# A nanobody against the strands and loops of a LamG domain

The chemical problem at this site was to cover nonpolar side chains while accommodating the charged groups and exposed backbone beside them. The target, a LamG domain-containing protein, offered strands bearing valines and phenylalanines near an arginine and an aspartate, flanked by a loop of mixed character. Burying nonpolar surface generally helps binding, whereas burying an unpaired polar group costs energy.

Target sequence (possibly one domain of the protein): MEFWVKKDKIQWNDGLIEVLVNLTSKNKNGSIFIVKDSDNKLKFFHVLLGKGRTNVELDVSDLSSSETHHIAATWSVSKKETALYIDGGKKIAKSKIKY

Starting nanobody: QVQLVESGGGLVQAGGSLRLSCAASGFTISNHPIYWYRQAPGKEREWVAAINKGGDRARYADSVKGRFTISRDNAKNTVYLQMNSLKPEDTAVYYCNVLFITEDDPLEDYWGQGTQVTVSA

A model of the two together, with the target as the first chain:
Amino acid sequence: MEFWVKKDKIQWNDGLIEVLVNLTSKNKNGSIFIVKDSDNKLKFFHVLLGKGRTNVELDVSDLSSSETHHIAATWSVSKKETALYIDGGKKIAKSKIKY
Amino acid sequence: QVQLVESGGGLVQAGGSLRLSCAASGFTISNHPIYWYRQAPGKEREWVAAINKGGDRARYADSVKGRFTISRDNAKNTVYLQMNSLKPEDTAVYYCNVLFITEDDPLEDYWGQGTQVTVSA
């Protein structure tokens, strides 16, 4: 999935929580979140009820709030990998699927 | 059990001041940002102010900037909202809120019961 965070919509270094994506399946089997957490990290995680969660994170405290930023998050069962990308890959984090 | 209890609301004339308190129990606020919201009759709940866990960064809705001040006292496990230069449009029930990101349920929020603020013309 990918989306843009427009300039002046978010403060990347304020220590406050901002939920960017919150998707819960209709049967509540799983949820997907992209969140700027209080530690000033952007976190992408998937919660599978009864199985656990997989997450990846990037420090975003240095992003300018006066600029528009591109966020992409990927999930690959075949690669057993989750990934988070900022601004076309200027910041990248990857994590193995843990369940 | 996580609880938030608001207090300090009341009736005040326009131009007056009130200080709201949000007392937390069942968790330690020092690790969490805390939020104030308000809801006027017939309107949706709206964000008012927020303070980071360290207390050094605060944010305000445009409608209250310069009039309201959020602060925290981690030793008392309490957050405050100082409301000055009150206007009739500030009349609402005021709520404090915390949002938890946990391993099992990454988006759990908790709300207090609210405290009524009424500002007469």

Every structure and outcome here was computed, and none was tested experimentally. Numbering runs sequentially along each chain and follows no antibody scheme. All substitutions were in the nanobody, and each design was built on and compared with the template, the best design up to that point.

At the start, the nanobody's CDR1 and CDR2 loops lay mainly against the target loop around Leu16 and Ile17, while CDR3 reached across the strands.

## The target loop and neighboring strands

The first design combined Tyr35→Phe in CDR1, Asn52→Pro in CDR2 and Pro106→Val in CDR3, and the calculation strongly disfavored it. Tyr35 had hydrogen-bonded to the backbone of target Ile17, Asn52 had rested on target Gly15, and Pro106 had covered target Phe33, Phe45 and Val47. The variant had no reliable pose. Phenylalanine lacks tyrosine's hydroxyl and proline restricts the backbone, so either might have hurt, but their effects could not be separated.

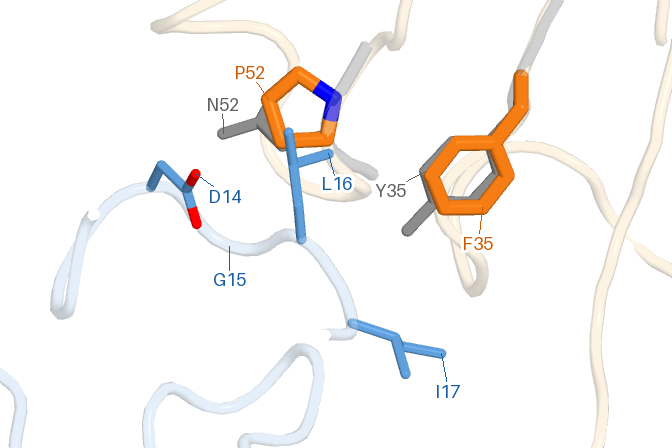
Asn52→Pro and Tyr35→Phe laid onto the template's pose near target Asp14 to Ile17, with old side chains gray, new ones orange and target residues blue. Dashes in these pictures mark polar contacts in a single prediction; some don't hold up in repeat predictions, and the text doesn't count them.

Ile101→Val, Glu103→Ile and Asp104→Glu, all in CDR3, had a positive predicted effect. Val101 kept the isoleucine's contacts with target Ile17, Val35, Asp37 and Phe45. Glu103 had lain only against target Arg53, whereas Ile103 also reached Phe45, Thr54 and Asn55. Glu104 formed a backbone hydrogen bond to target Arg53, where the aspartate had made no lasting contact. A branched nonpolar residue plausibly suited the phenyl ring and the arginine's hydrocarbon stem, although credit belonged to the set. This design became the template.

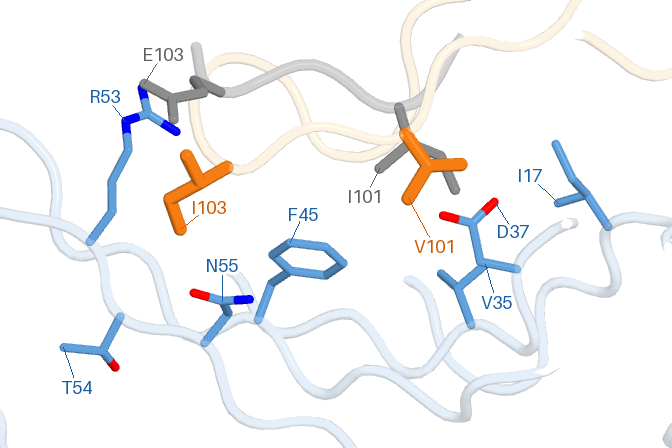
Ile101→Val and Glu103→Ile among target Ile17, Val35, Asp37, Phe45 and Arg53 to Asn55.

With Leu99→Ser, Thr102→Ala and Glu104→Arg in CDR3, the predicted effect was negative. Ser99 only grazed target Ile17, which the leucine had packed against, and Ala102 lost a faint contact with target Phe45. Arg104 gave up the backbone hydrogen bond to target Arg53, perhaps because the like charges repelled. Nearby, Ile103 slipped off target Thr54, and Leu107 off target Asn22.

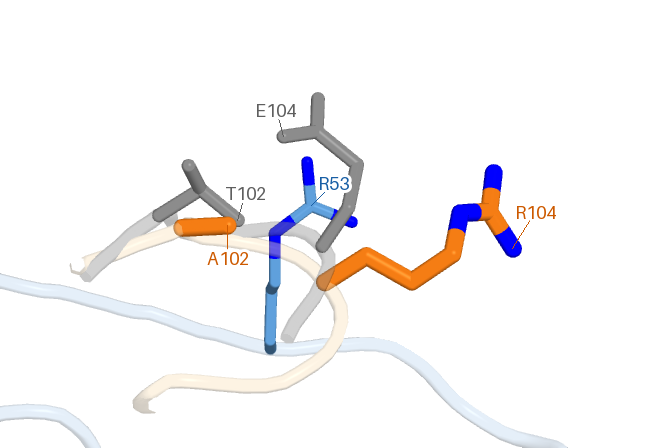
Glu104→Arg and Thr102→Ala beside target Arg53.

Arg57→Val in CDR2, paired with Thr102→Ser in CDR3, was favored by the calculation. Arg57 had hydrogen-bonded to the backbone of target Asn13 and leaned on Asp14, while the valine merely brushed Asp14. Position 102 stayed in marginal contact with target Phe45. Ile103, however, gained a backbone hydrogen bond to target Arg53, so a small adjustment of CDR3 may have outweighed the loss in CDR2. Both substitutions were carried forward.

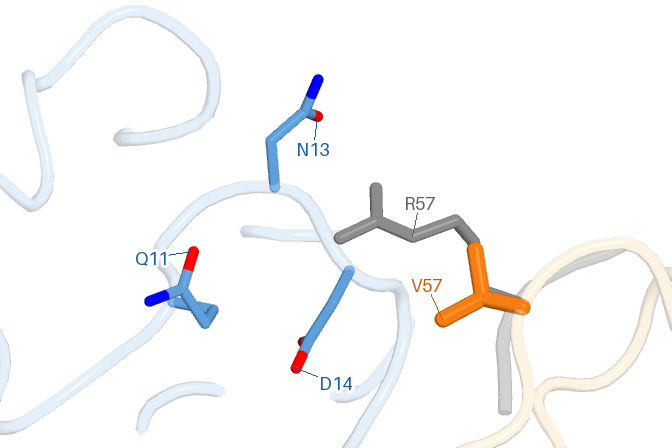
Arg57→Val near target Gln11, Asn13 and Asp14.

## Around target Phe45 and Arg53

The calculation disfavored Ser102→Tyr with Ile103→Phe. Despite its size, Tyr102 made no more of target Phe45 than the serine had. Phe103 retained the backbone hydrogen bond and the packing along target Arg53, Thr54 and Asn55, but lost Phe45. A flat ring may have fitted this spot less well than a branched chain.

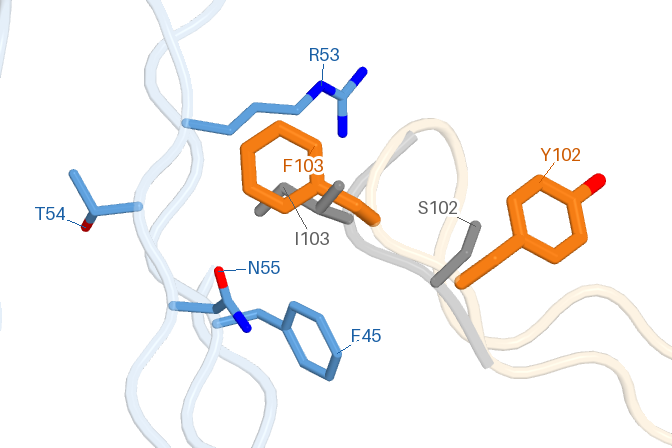
Ile103→Phe and Ser102→Tyr beside target Phe45, Arg53, Thr54 and Asn55.

Tyr35→Met, Ser102→Gly and Ile103→Val together had a large negative predicted effect. No dependable pose emerged. Methionine could not supply the hydroxyl for a hydrogen bond to target Ile17, valine offered less surface to target Phe45 and its neighbors, and glycine probably loosened CDR3. Any of these could have contributed.

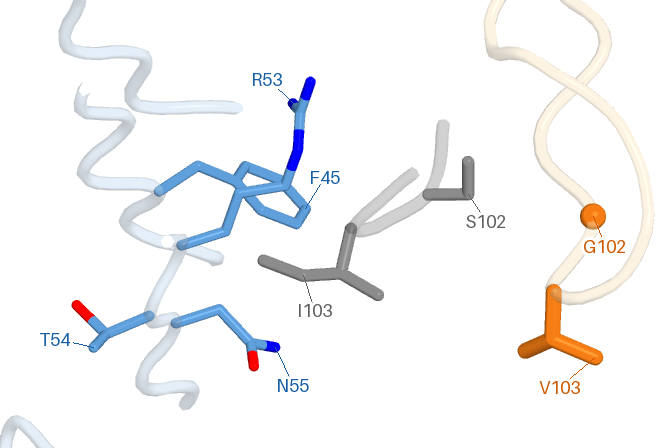
Ile103→Val and Ser102→Gly laid onto the template's pose beside target Phe45 and Arg53 to Asn55.

## Around target Leu16 and Ile17

Pro33→Tyr in CDR1 and Ala50→Trp in CDR2 were heavily disfavored by the calculation. The proline had sat against target Ile17 and Ser38, and the alanine against target Leu16. The variant could not be placed with confidence, possibly because large rings found no room where compact residues had approached the loop closely.

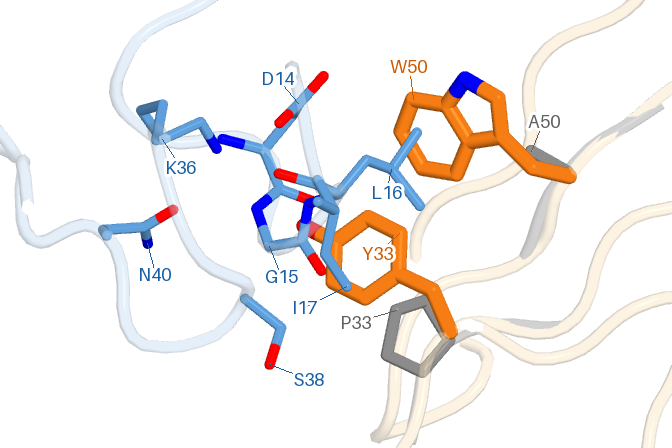
Pro33→Tyr and Ala50→Trp laid onto the template's pose near target Asp14 to Ile17, Lys36, Ser38 and Asn40.

For Ala50→Leu, Leu99→Phe and Ile103→Ser, the predicted effect was strongly negative. The pose was again uncertain. The first two substitutions added bulk against target Leu16 and Ile17, while the third removed nonpolar surface from beside target Phe45. Crowding and lost packing were both plausible causes.

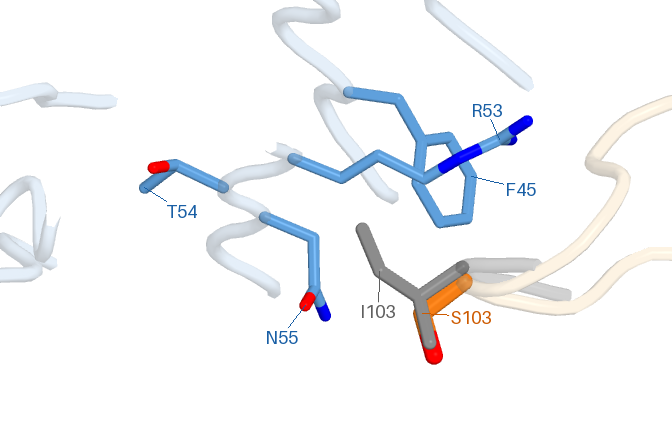
Ile103→Ser near target Phe45, Arg53, Thr54 and Asn55.

A design carrying Pro33→Gly and Ser102→His was sharply disfavored by the calculation. Gly33 lost the proline's contacts with target Ile17 and Ser38 and only skimmed Leu16, which the nanobody's Tyr35 and Asn52 now packed against. His102 remained at the fringe of target Phe45. The rearrangement suggested that the proline ring had helped seat the nanobody on the loop.

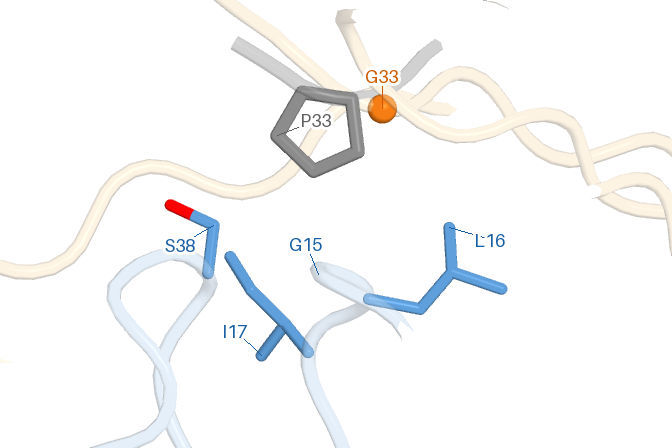
Pro33→Gly near target Gly15, Leu16, Ile17 and Ser38.

Changing CDR2 with Ala50→Ser and Asn52→Phe gave a large negative predicted effect. No trustworthy pose remained to show new contacts. Serine put a hydroxyl where a methyl group had met target Leu16, and phenylalanine brought a large ring to where asparagine had met target Gly15. Polarity, bulk or both may have interfered.

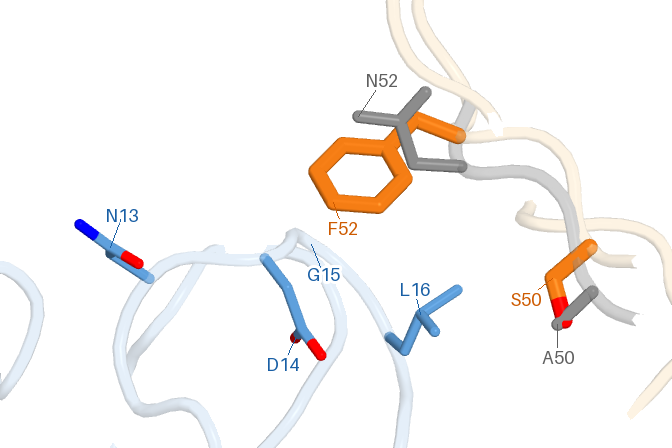
Asn52→Phe and Ala50→Ser near target Asn13 to Leu16.

## Target Phe33 and the flanking loops

Ile103→Ala with Pro106→Leu was disfavored by the calculation. Ala103 kept the backbone hydrogen bond to target Arg53 but lost all the isoleucine's packing. Leu106 touched target Phe33, whereas the proline had also reached Phase-adjacent Phe45. Neither position now covered that ring, and the backbone bond apparently could not compensate.

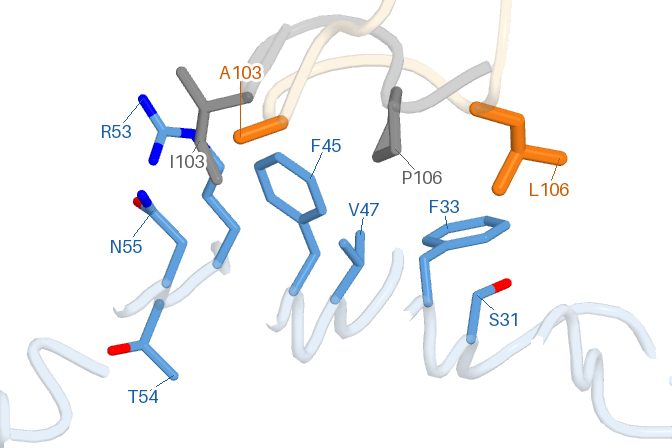
Ile103→Ala and Pro106→Leu near target Phe33, Phe45, Val47 and Arg53 to Asn55.

The predicted effect of Pro33→His and Pro106→Trp was strongly negative. One proline had contacted target Ile17 and Ser38, the other target Phe33 and Phe45, and the variant had no credible pose. Both substitutions traded a compact, backbone-constraining residue for a bulky ring, which may have disturbed either end of the interface.

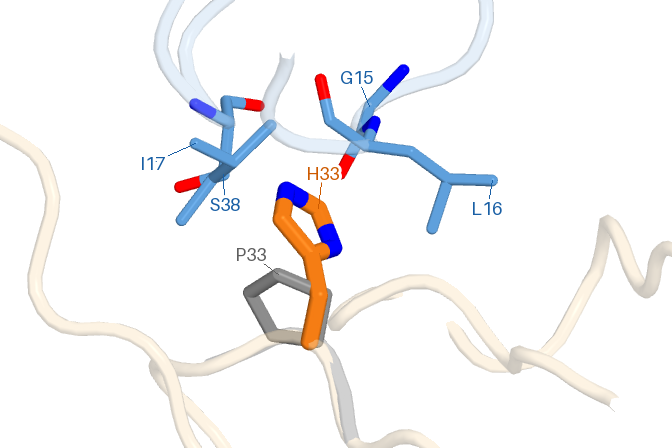
Pro33→His laid onto the template's pose near target Gly15, Leu16, Ile17 and Ser38.

Asn31→Arg in CDR1, Arg59→Leu in CDR2 and Leu107→Ile in CDR3 had a negative predicted effect. Arg31 lost a glancing contact with target Ser38, and Leu59 packed on target Leu16 as the arginine had. Ile107 kept target Val19, Phe33 and Val35 but lost Asn22. These modest differences did not clearly explain the result.

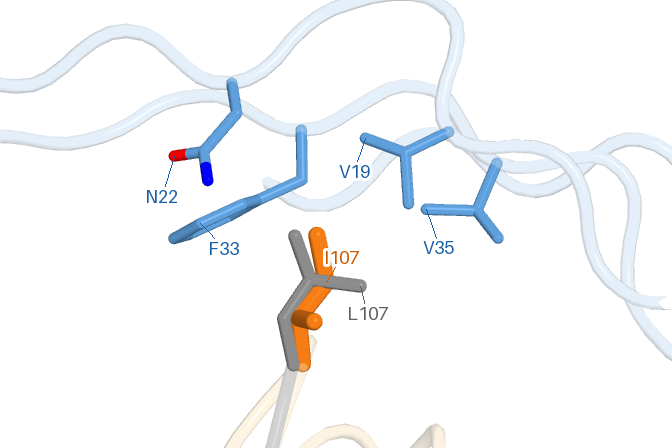
Leu107→Ile beside target Val19, Asn22, Phe33 and Val35.

The calculation strongly disfavored Pro33→Leu, Leu99→Phe and Pro106→Thr. The variant's placement was unresolved. Positions 33 and 99 had both contacted target Ile17, so enlarging them together may have crowded it. Threonine also introduced a hydroxyl where proline had faced target Phe33 and Phe45.

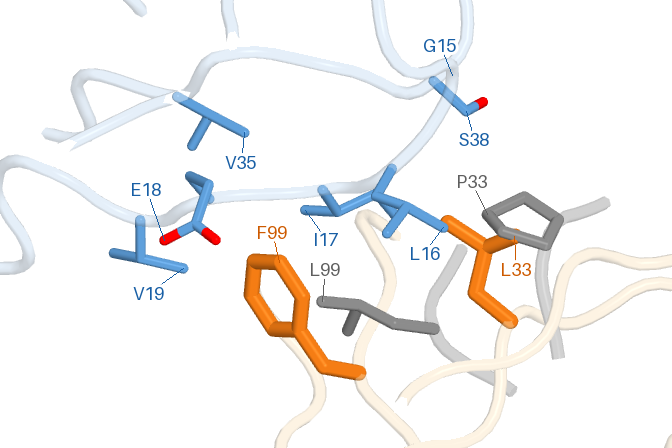
Pro33→Leu and Leu99→Phe near target Gly15 to Val19, Val35 and Ser38.

Ile29→Phe in CDR1, with Leu99→Lys and Pro106→Leu in CDR3, gave a positive predicted effect. Position 29 had no stable target contact before or after, and Lys99 only grazed target Ile17, where the leucine had packed. Leu106 covered target Phe33 and Phe45 and extended to Val47. Elsewhere, Val57 settled onto target Asp14, while Leu107 left target Val19 and Asn22.

Broader coverage of the nonpolar strands was a plausible source of the gain. Yet the same leucine had reached only target Phe33 when paired with Ala103, so its value probably depended on its neighbors. This design became the template.

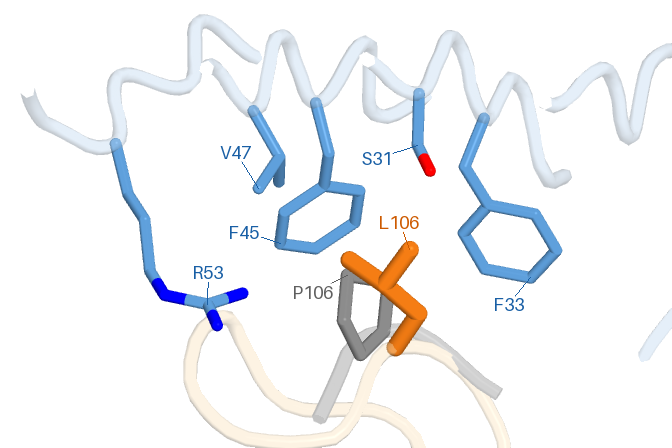
Pro106→Leu near target Ser31, Phe33, Phe45, Val47 and Arg53.

Ile51→Met in CDR2, with Ile103→Gln and Leu107→Tyr, was disfavored by the calculation. Position 51 stayed barely within reach of target Leu16. Gln103 kept target Phe45 and the backbone hydrogen bond but no longer packed along Arg53, Thr54 and Asn55. Tyr107 added target Val19 to the leucine's contact with Phe33, which apparently did not offset the losses.

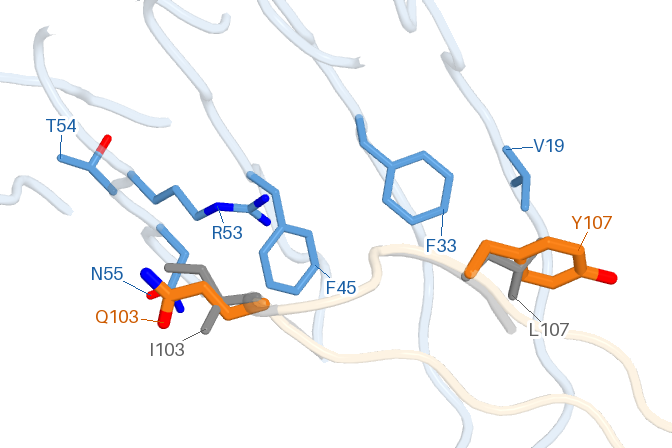
Ile103→Gln and Leu107→Tyr near target Val19, Phe33, Phe45 and Arg53 to Asn55.

## The rim of the interface

Gly54→Ser and Asp56→Ser in CDR2 had an essentially neutral predicted effect. Neither position engaged the target before or after, which probably explained why losing a glycine and a charge mattered so little. The template was retained.

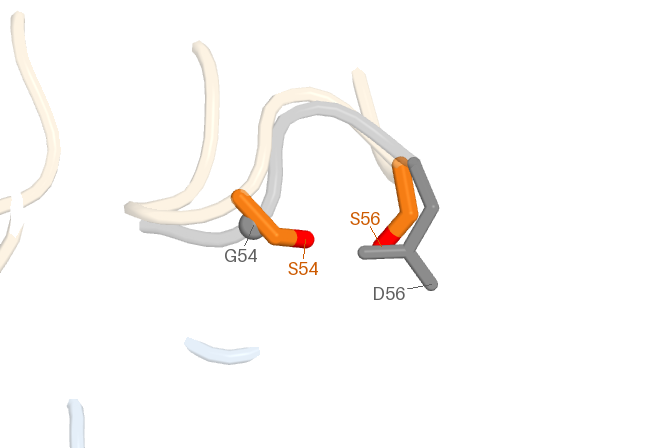
Gly54→Ser and Asp56→Ser, with no target residue close enough to be drawn.

The calculation was about indifferent to Ala58→Thr in CDR2 with Asp109→Glu in CDR3. These mild changes fell at positions without steady target contacts and created none. Neither was carried forward.

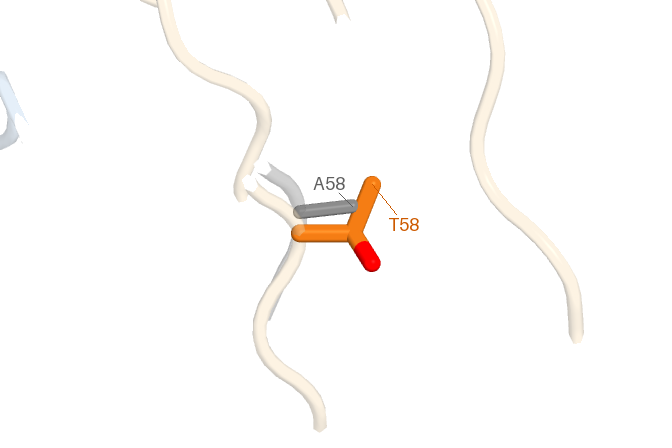
Ala58→Thr, with no target residue close enough to be drawn.

For Ser102→Arg and Leu107→Gly, the predicted effect was large and negative. Arg102 made a backbone hydrogen bond to target Arg53, where the serine had only brushed Phe45. Gly107, however, lost target Phe33, and Ile103 came away from target Phe45, Arg53 and Thr54. The new bond seemed poor compensation for so much lost packing.

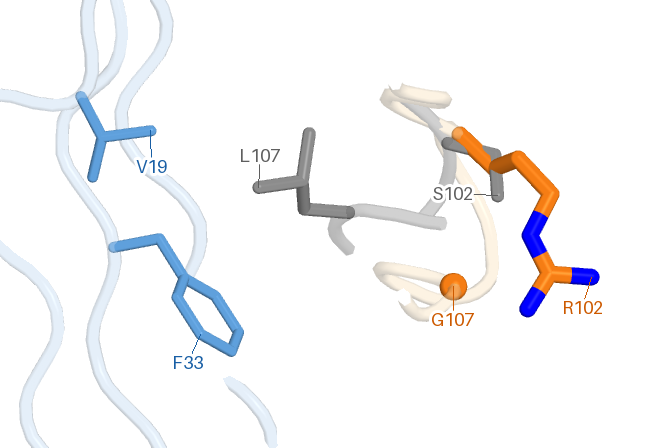
Ser102→Arg and Leu107→Gly, with target Val19 and Phe33.

## The assembled interface

The best design overall carried Ile29→Phe, Arg57→Val, Leu99→Lys, Ile101→Val, Thr102→Ser, Glu103→Ile, Asp104→Glu and Pro106→Leu. The calculation strongly favored it over the start, and its interface was predicted with confidence.

Final nanobody: QVQLVESGGGLVQAGGSLRLSCAASGFTFSNHPIYWYRQAPGKEREWVAAINKGGDVARYADSVKGRFTISRDNAKNTVYLQMNSLKPEDTAVYYCNVKFVSIEDLLEDYWGQGTQVTVSA

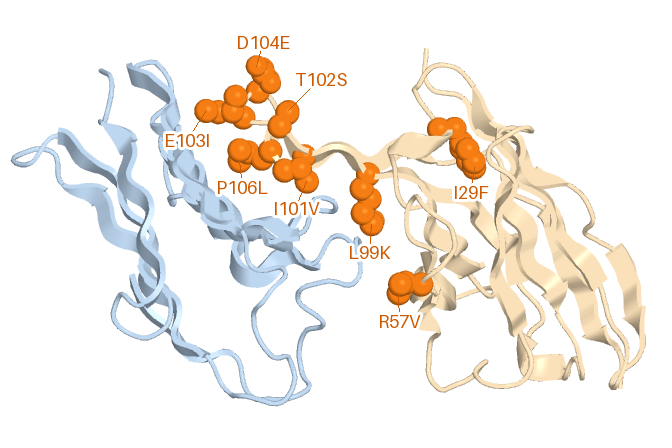
The whole final complex, with the target pale blue, the nanobody pale orange and side chains that differ from the start as orange spheres.

## What this target wants from a binder

On the strands, the predictions favored medium-sized aliphatic side chains in CDR3. Val101 bridged target Ile17, Val35, Asp37 and Phe45, and Ile103 spanned target Phe45 and Arg53 to Asn55. Leu106 covered target Phe33, Phe45 and Val47, with Leu107 also on Phe33. Backbone hydrogen bonds tied Ile103 and Glu104 to target Arg53, and a small serine at 102 accompanied this arrangement.

At the target loop, the predictions favored keeping a close fit: Pro33 against target Ile17 and Ser38, Tyr35 hydrogen-bonded to the Ile17 backbone, Ala50 against Leu16 and Asn52 against Gly15. Val57 rested on target Asp14, while Arg59 formed a salt bridge with that aspartate and packed on target Leu16.

Every design that replaced the nanobody's Pro33, Tyr35, Ala50 or Asn52 was strongly disfavored. The predictions also argued against replacing Ile103, stripping the side chain from 107, or placing phenylalanine at 99 or arginine at 104. Because substitutions always came in groups, these preferences were inferences from combinations, and no residue was tested alone.